Mutating a nanobody against a putative ferredoxin from Nitrospina

The target, a putative ferredoxin from Nitrospina: MPKITVHDTETGEQKVFKVGYGGNLRKAAQHHDISLYRGLHEYTNCHGMGSCGTCLVEIEPMEHVNDHGLIEKLHKINGNRKLACRTKVYGDISIKTKLVE

The starting nanobody, numbered sequentially along its chain: QVQLVETGGGSVQAGDSLTLSCAASERISSFDTIGWYRQVPGKEREPVAALDIRNGGTNYADSVEGRFTISRDNAKNTMYLRMSSLKPEDTAVYYCAAEDIGDDGGLYEYWGQGTQVTVSS

All structures and binding effects here come from computation, not measurement.

The first candidate carried I34V, I101V and G106K. Nanobody I34 in CDR1 grazed target L70, while in CDR3, I101 brushed target N66, K88 and Y90, and G106 brushed D67. The resulting nanobody was predicted to bind more tightly and became the baseline. The new residues stayed peripheral, but nanobody D32 gained a salt bridge to target K88, so the benefit may have been indirect.

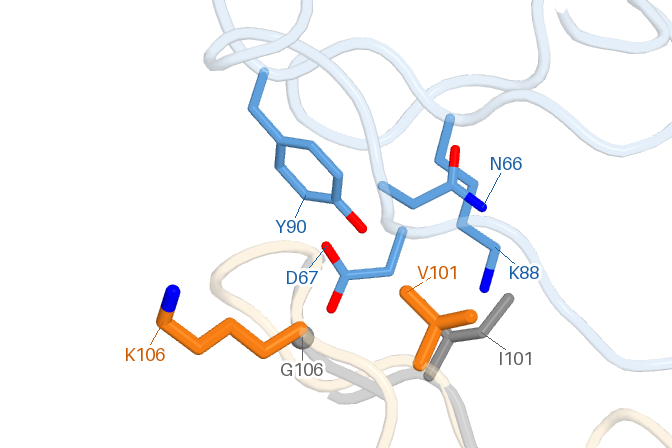
I101V and G106K near target N66, D67, K88 and Y90, with old side chains gray, new ones orange and target residues blue. Dashes in these pictures mark polar contacts in a single prediction; some don't hold up in repeat predictions, and the text doesn't count them.

Next came A50Y and V101W. A50 in CDR2 rested against target L70, and V101 made only glancing contacts. Against the baseline, the variant bound far more weakly in the model. Y50 reached target I71, L74 and the G50 backbone, and W101 met N66, D67 and G69, but nanobody T33 lost target L70 and nanobody P47 lost K73. Added bulk may have disturbed the fit against the target helix.

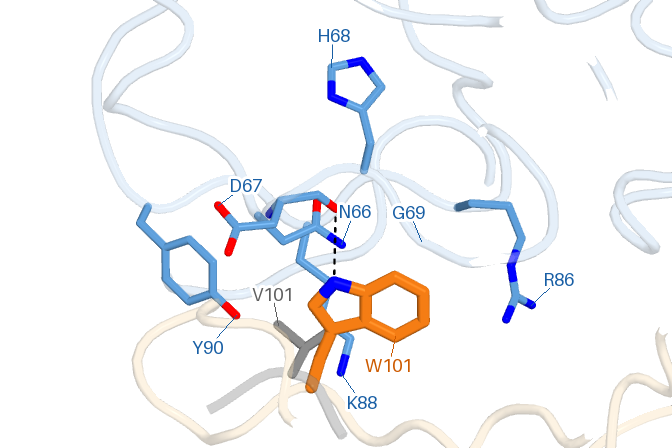
V101W with target N66, D67, G69 and K88.

A50S, D52N and D103Y altered the alanine against target L70, a CDR2 salt bridge to R86, and a CDR3 residue skirting Y21 and Y90. Predicted binding was judged worse. S50 and Y103 behaved like their predecessors, but neutral N52 gave up the bridge, a plausible cost. Nanobody D32 switched from target K88 to R86, and nanobody N59 lost two hydrogen bonds.

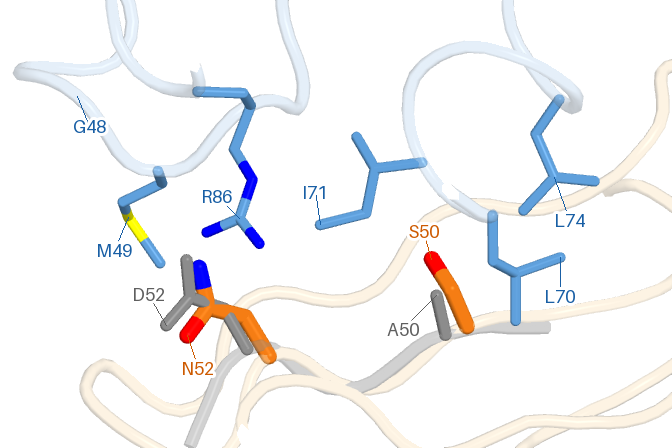
A50S and D52N with target M49, L70 and R86.

D103R and L107F changed that peripheral aspartate and a CDR3 leucine that lay against target D67 and G69, bonding to D67 through its backbone. The modelled grip loosened. R103 stayed marginal and F107 kept the packing, but the hydrogen bonds from nanobody positions 105 and 107 to target D67 both disappeared, suggesting a shifted loop.

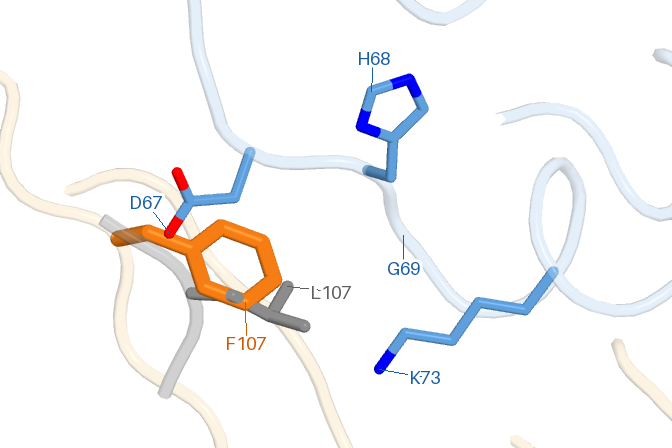
L107F beside target D67, G69 and K73.

K106R and E109D preserved charge at two CDR3 positions, one grazing target D67 and the other salt-bridged to K73. This candidate was a looser predicted binder than the baseline. R106 changed little, whereas D109 lost steady contact, probably because aspartate is one methylene too short to reach the lysine.

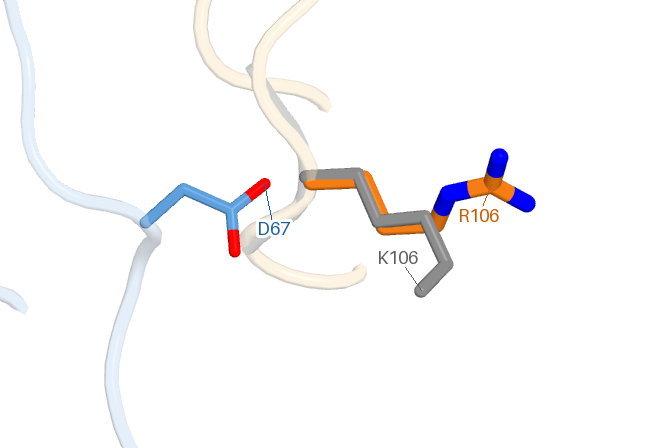
K106R beside target D67.

G35S, R54Q and N59L followed. G35 in CDR1 brushed target L70, and in CDR2, R54 sat near the like-charged K88. N59 touched target S51 and I71 and hydrogen-bonded to H75 and the M49 and S51 backbones. The variant was predicted to bind far more weakly. It could not be placed reliably, leaving the cause uncertain, although leucine cannot make asparagine's side-chain hydrogen bonds.

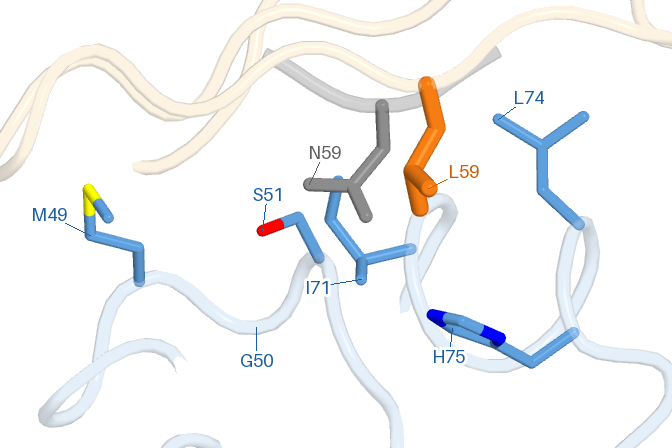
N59L with target M49, S51, I71 and H75.

Another candidate combined T33I, G57R and V101I. T33 in CDR1 sat against target L70 and I71, G57 in CDR2 grazed M49, and V101 remained marginal. Its computed binding was much worse. I33 kept both contacts, R57 pressed against target M49 and S51, and I101 met N66. However, nanobody N55 and N59 lost bonds to the target's G48 and M49 backbones, and the D32 bridge broke. The arginine may have crowded that target loop.

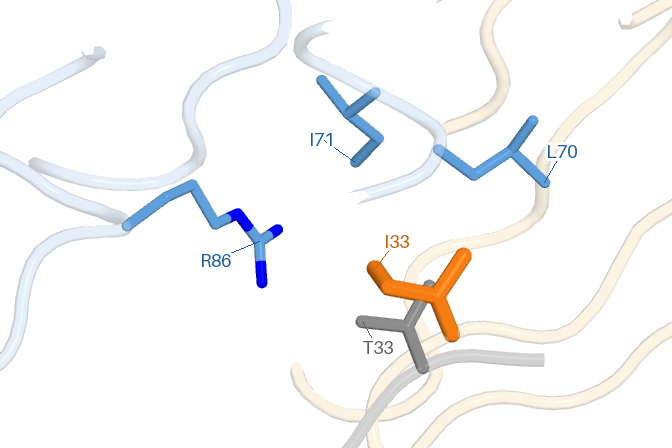
T33I with target L70, I71 and R86.

D32E, T33Q and D103M changed the partner of target K88, the threonine against L70 and I71, and the aspartate near Y21 and Y90. The predicted hold weakened. E32 kept its bridge and M103 stayed peripheral. Q33 bonded to the target I71 backbone but left L70, perhaps a poor exchange for nonpolar packing.

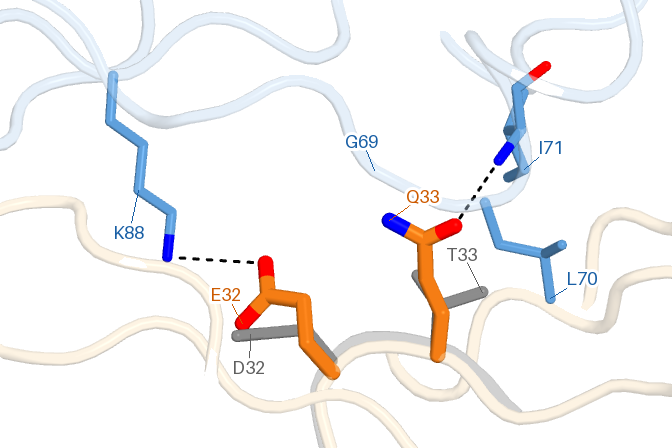
T33Q and D32E with target L70, I71 and K88.

T33D, A50I and N59Y replaced three residues bordering target L70 and I71, including the asparagine bonded to H75. The outcome was a far looser predicted binder, with no dependable binding mode. A charge beside hydrophobic residues or two larger side chains could each have been responsible.

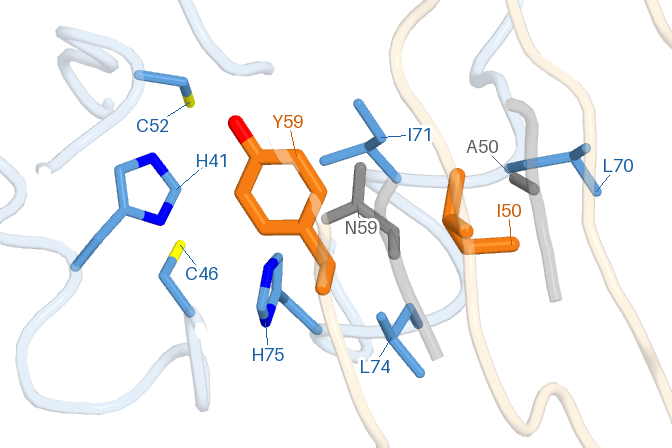
N59Y and A50I with target L70, I71, L74 and H75.

G102S and E109R altered a CDR3 glycine brushing target Y90 and the glutamate paired with K73. Compared with the baseline, modelled binding was weaker. S102 remained marginal, while R109 put a positive charge beside the target lysine, probably turning attraction into repulsion.

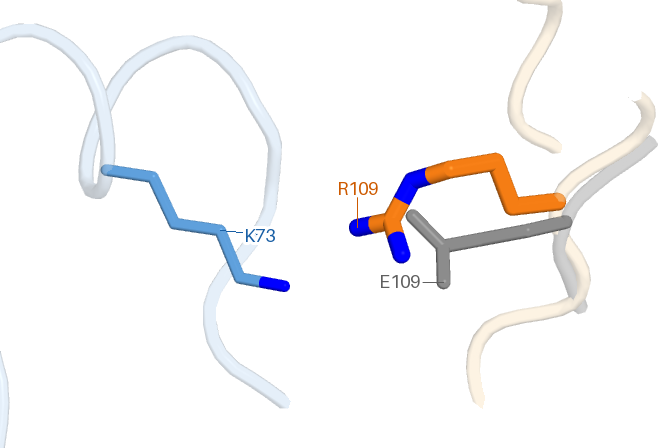
E109R beside target K73.

G105I alone replaced a CDR3 glycine that formed a main-chain hydrogen bond with target D67. Binding was predicted to be far worse. I105 found target Y90, but its own bond to D67 and that of nanobody L107 were lost. A β-branched residue probably could not adopt the backbone shape that glycine allowed.

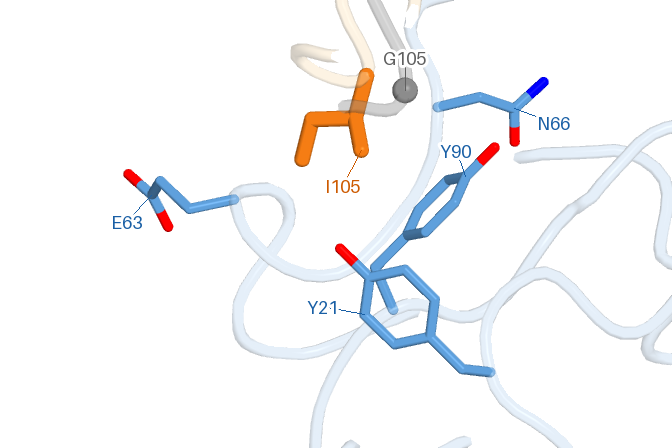
G105I with target Y21, N66 and Y90.

V101H and D103W enlarged two residues with only light contacts, around target N66, K88, Y21 and Y90. The computed grip stayed about the same, and the baseline was retained. H101 settled against target N66 and bonded to the D67 backbone, while W103 stayed peripheral. The contacts do not explain the lack of gain.

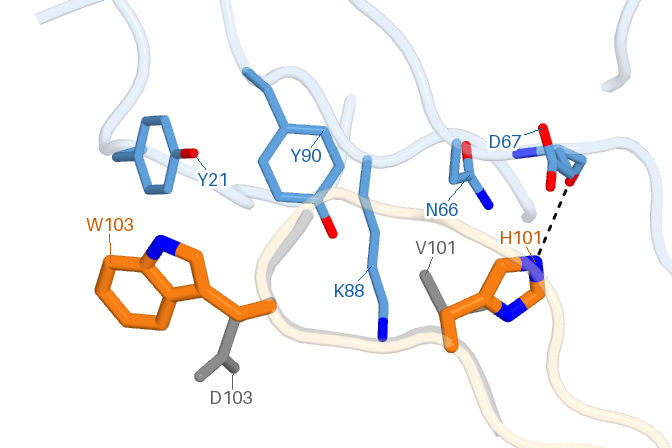
V101H and D103W with target Y21, N66, D67 and Y90.

D52E and L107P changed the partner of target R86 and the leucine bonded to D67. This candidate was expected to bind far more loosely, and its placement was unreliable. Proline lacks a backbone NH and restricts the loop, while the longer glutamate might have misaligned the salt bridge.

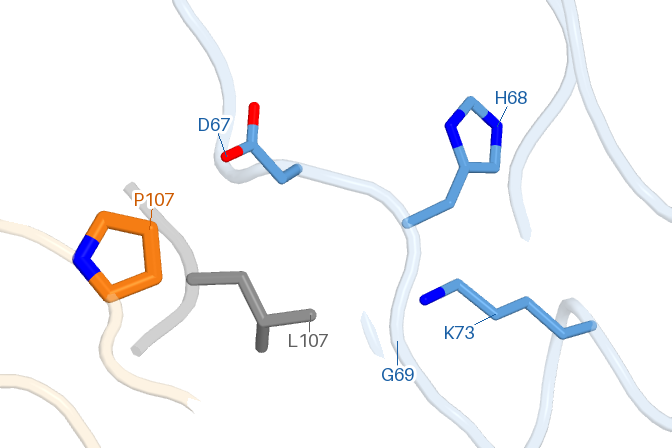
L107P near target D67 and G69, with the variant laid onto the earlier design's pose.

G35I alone added a side chain where glycine had just reached target L70. The variant bound far more weakly in the prediction and had no trustworthy pose. Since the candidate containing G35S also fared badly, this position may have little room for any side chain.

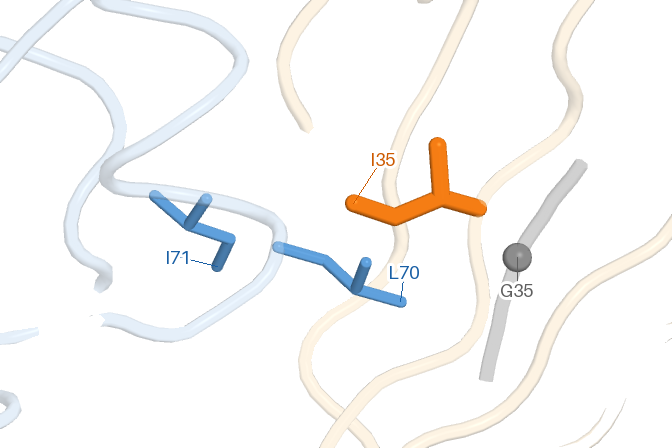
G35I beside target L70 and I71.

E99Y and D103V altered peripheral D103 and a CDR3 glutamate that lay against target G69 and L70 and bonded to the L70 backbone. Predicted binding was judged much worse, and the complex could not be modelled with confidence. Position 103 had accepted tryptophan without net loss, so suspicion fell on the tyrosine, though it was never tested alone.

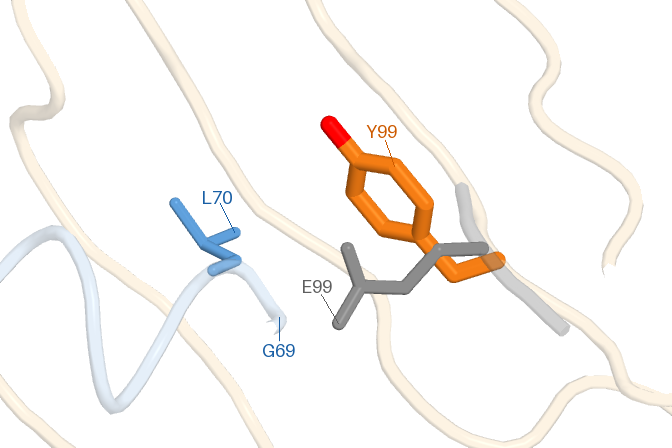
E99Y near target G69 and L70, with the variant laid onto the earlier design's pose.

N59T and D104R replaced the asparagine bonded to target M49, S51 and H75 and a CDR3 aspartate grazing Y90. The modelled grip tightened, and this became the baseline. T59 bonded to the target G50 backbone and lay against L74 and H75, R104 bonded to Y21, and nanobody framework Y37 gained a bond to K73. Threonine's hydroxyl and methyl plausibly suited this mixed surface, and arginine offered reach, but their contributions could not be separated.

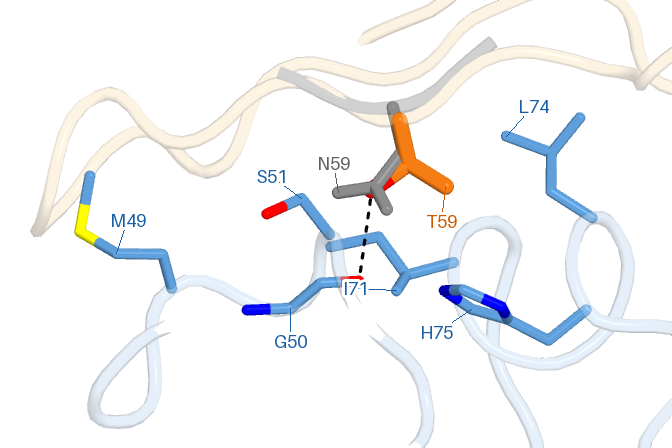
N59T with target G50, L74 and H75.

V34L, G105R and L107A changed the valine near target L70 and both residues whose backbones held D67. The result was a far looser predicted binder. L34 remained marginal, R105 made no lasting contact, and A107 only grazed D67. Nanobody R104 gained target Y90 and nanobody Y37 lost K73, but losing both D67 bonds again seemed the likeliest cause.

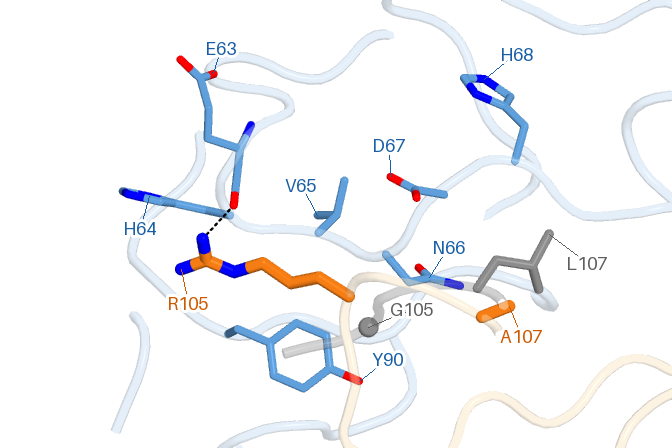
G105R and L107A with target N66, D67 and Y90.

N55Y replaced a CDR2 residue that touched target M49 and bonded to the G48 backbone. Variant and baseline were predicted to bind about equally, so it was not kept. Y55 retained M49 and exchanged the G48 bond for a bond and packing with target K27, apparently an even trade.

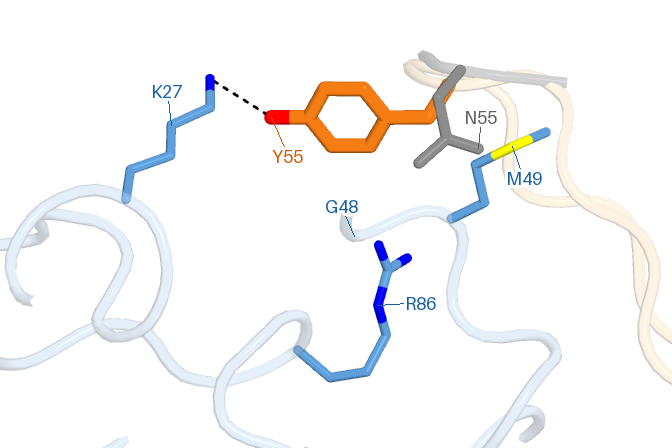
N55Y with target K27, G48 and M49.

V101W alone enlarged a valine that only brushed target K88 and Y90. Its computed binding was judged better, and it was kept. The indole lay across target N66, D67, G69 and K88, probably covering surface that valine could not reach. Nanobody R104 gained contact with target Y90, although the Y37 bond to K73 was lost. This suggested that A50Y had been the liability in the earlier pairing, albeit on a different baseline.

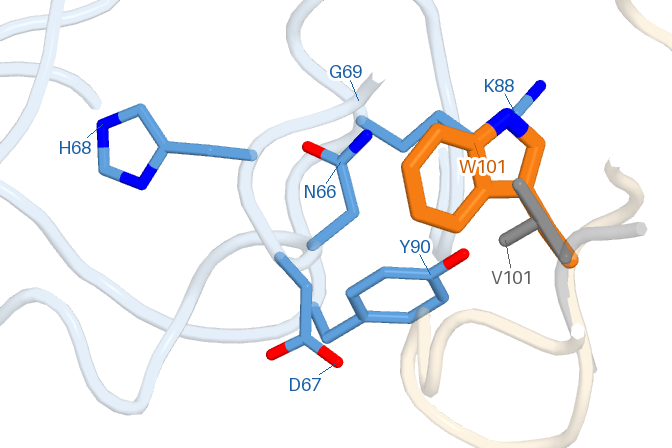
V101W with target N66, D67, G69 and K88.

The best design carried I34V, N59T, I101W, D104R and G106K, and was predicted to bind far better than the start, with a confidently modelled interface.

Its sequence: QVQLVETGGGSVQAGDSLTLSCAASERISSFDTVGWYRQVPGKEREPVAALDIRNGGTTYADSVEGRFTISRDNAKNTMYLRMSSLKPEDTAVYYCAAEDWGDRGKLYEYWGQGTQVTVSS

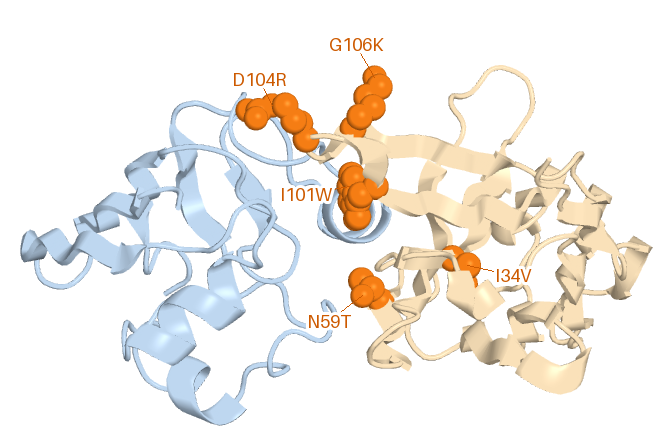
The final complex, with the target pale blue, the nanobody pale orange and side chains that differ from the start as orange spheres.

The predictions favor a nanobody that fits closely around target L70, I71 and L74, using compact T33 and A50, framework Y37 and P47, and E99 bonded to the L70 backbone, with glycine left at 35. They favor acids of the right length opposite the target's basic residues, D52 for R86 and E109 for K73, and G105 and L107 to hold target D67 through the main chain. Threonine at 59 and arginine at 104 were favored as a pair, and position 55 accepted asparagine or tyrosine beside target M49. The clearest place for bulk was 101, where tryptophan covered the target's N66 to G69 loop, while position 103 offered no evident gain. They argue against large residues at 35 or 50, a positive charge at 109, and changes that pull the CDR3 backbone away from target D67.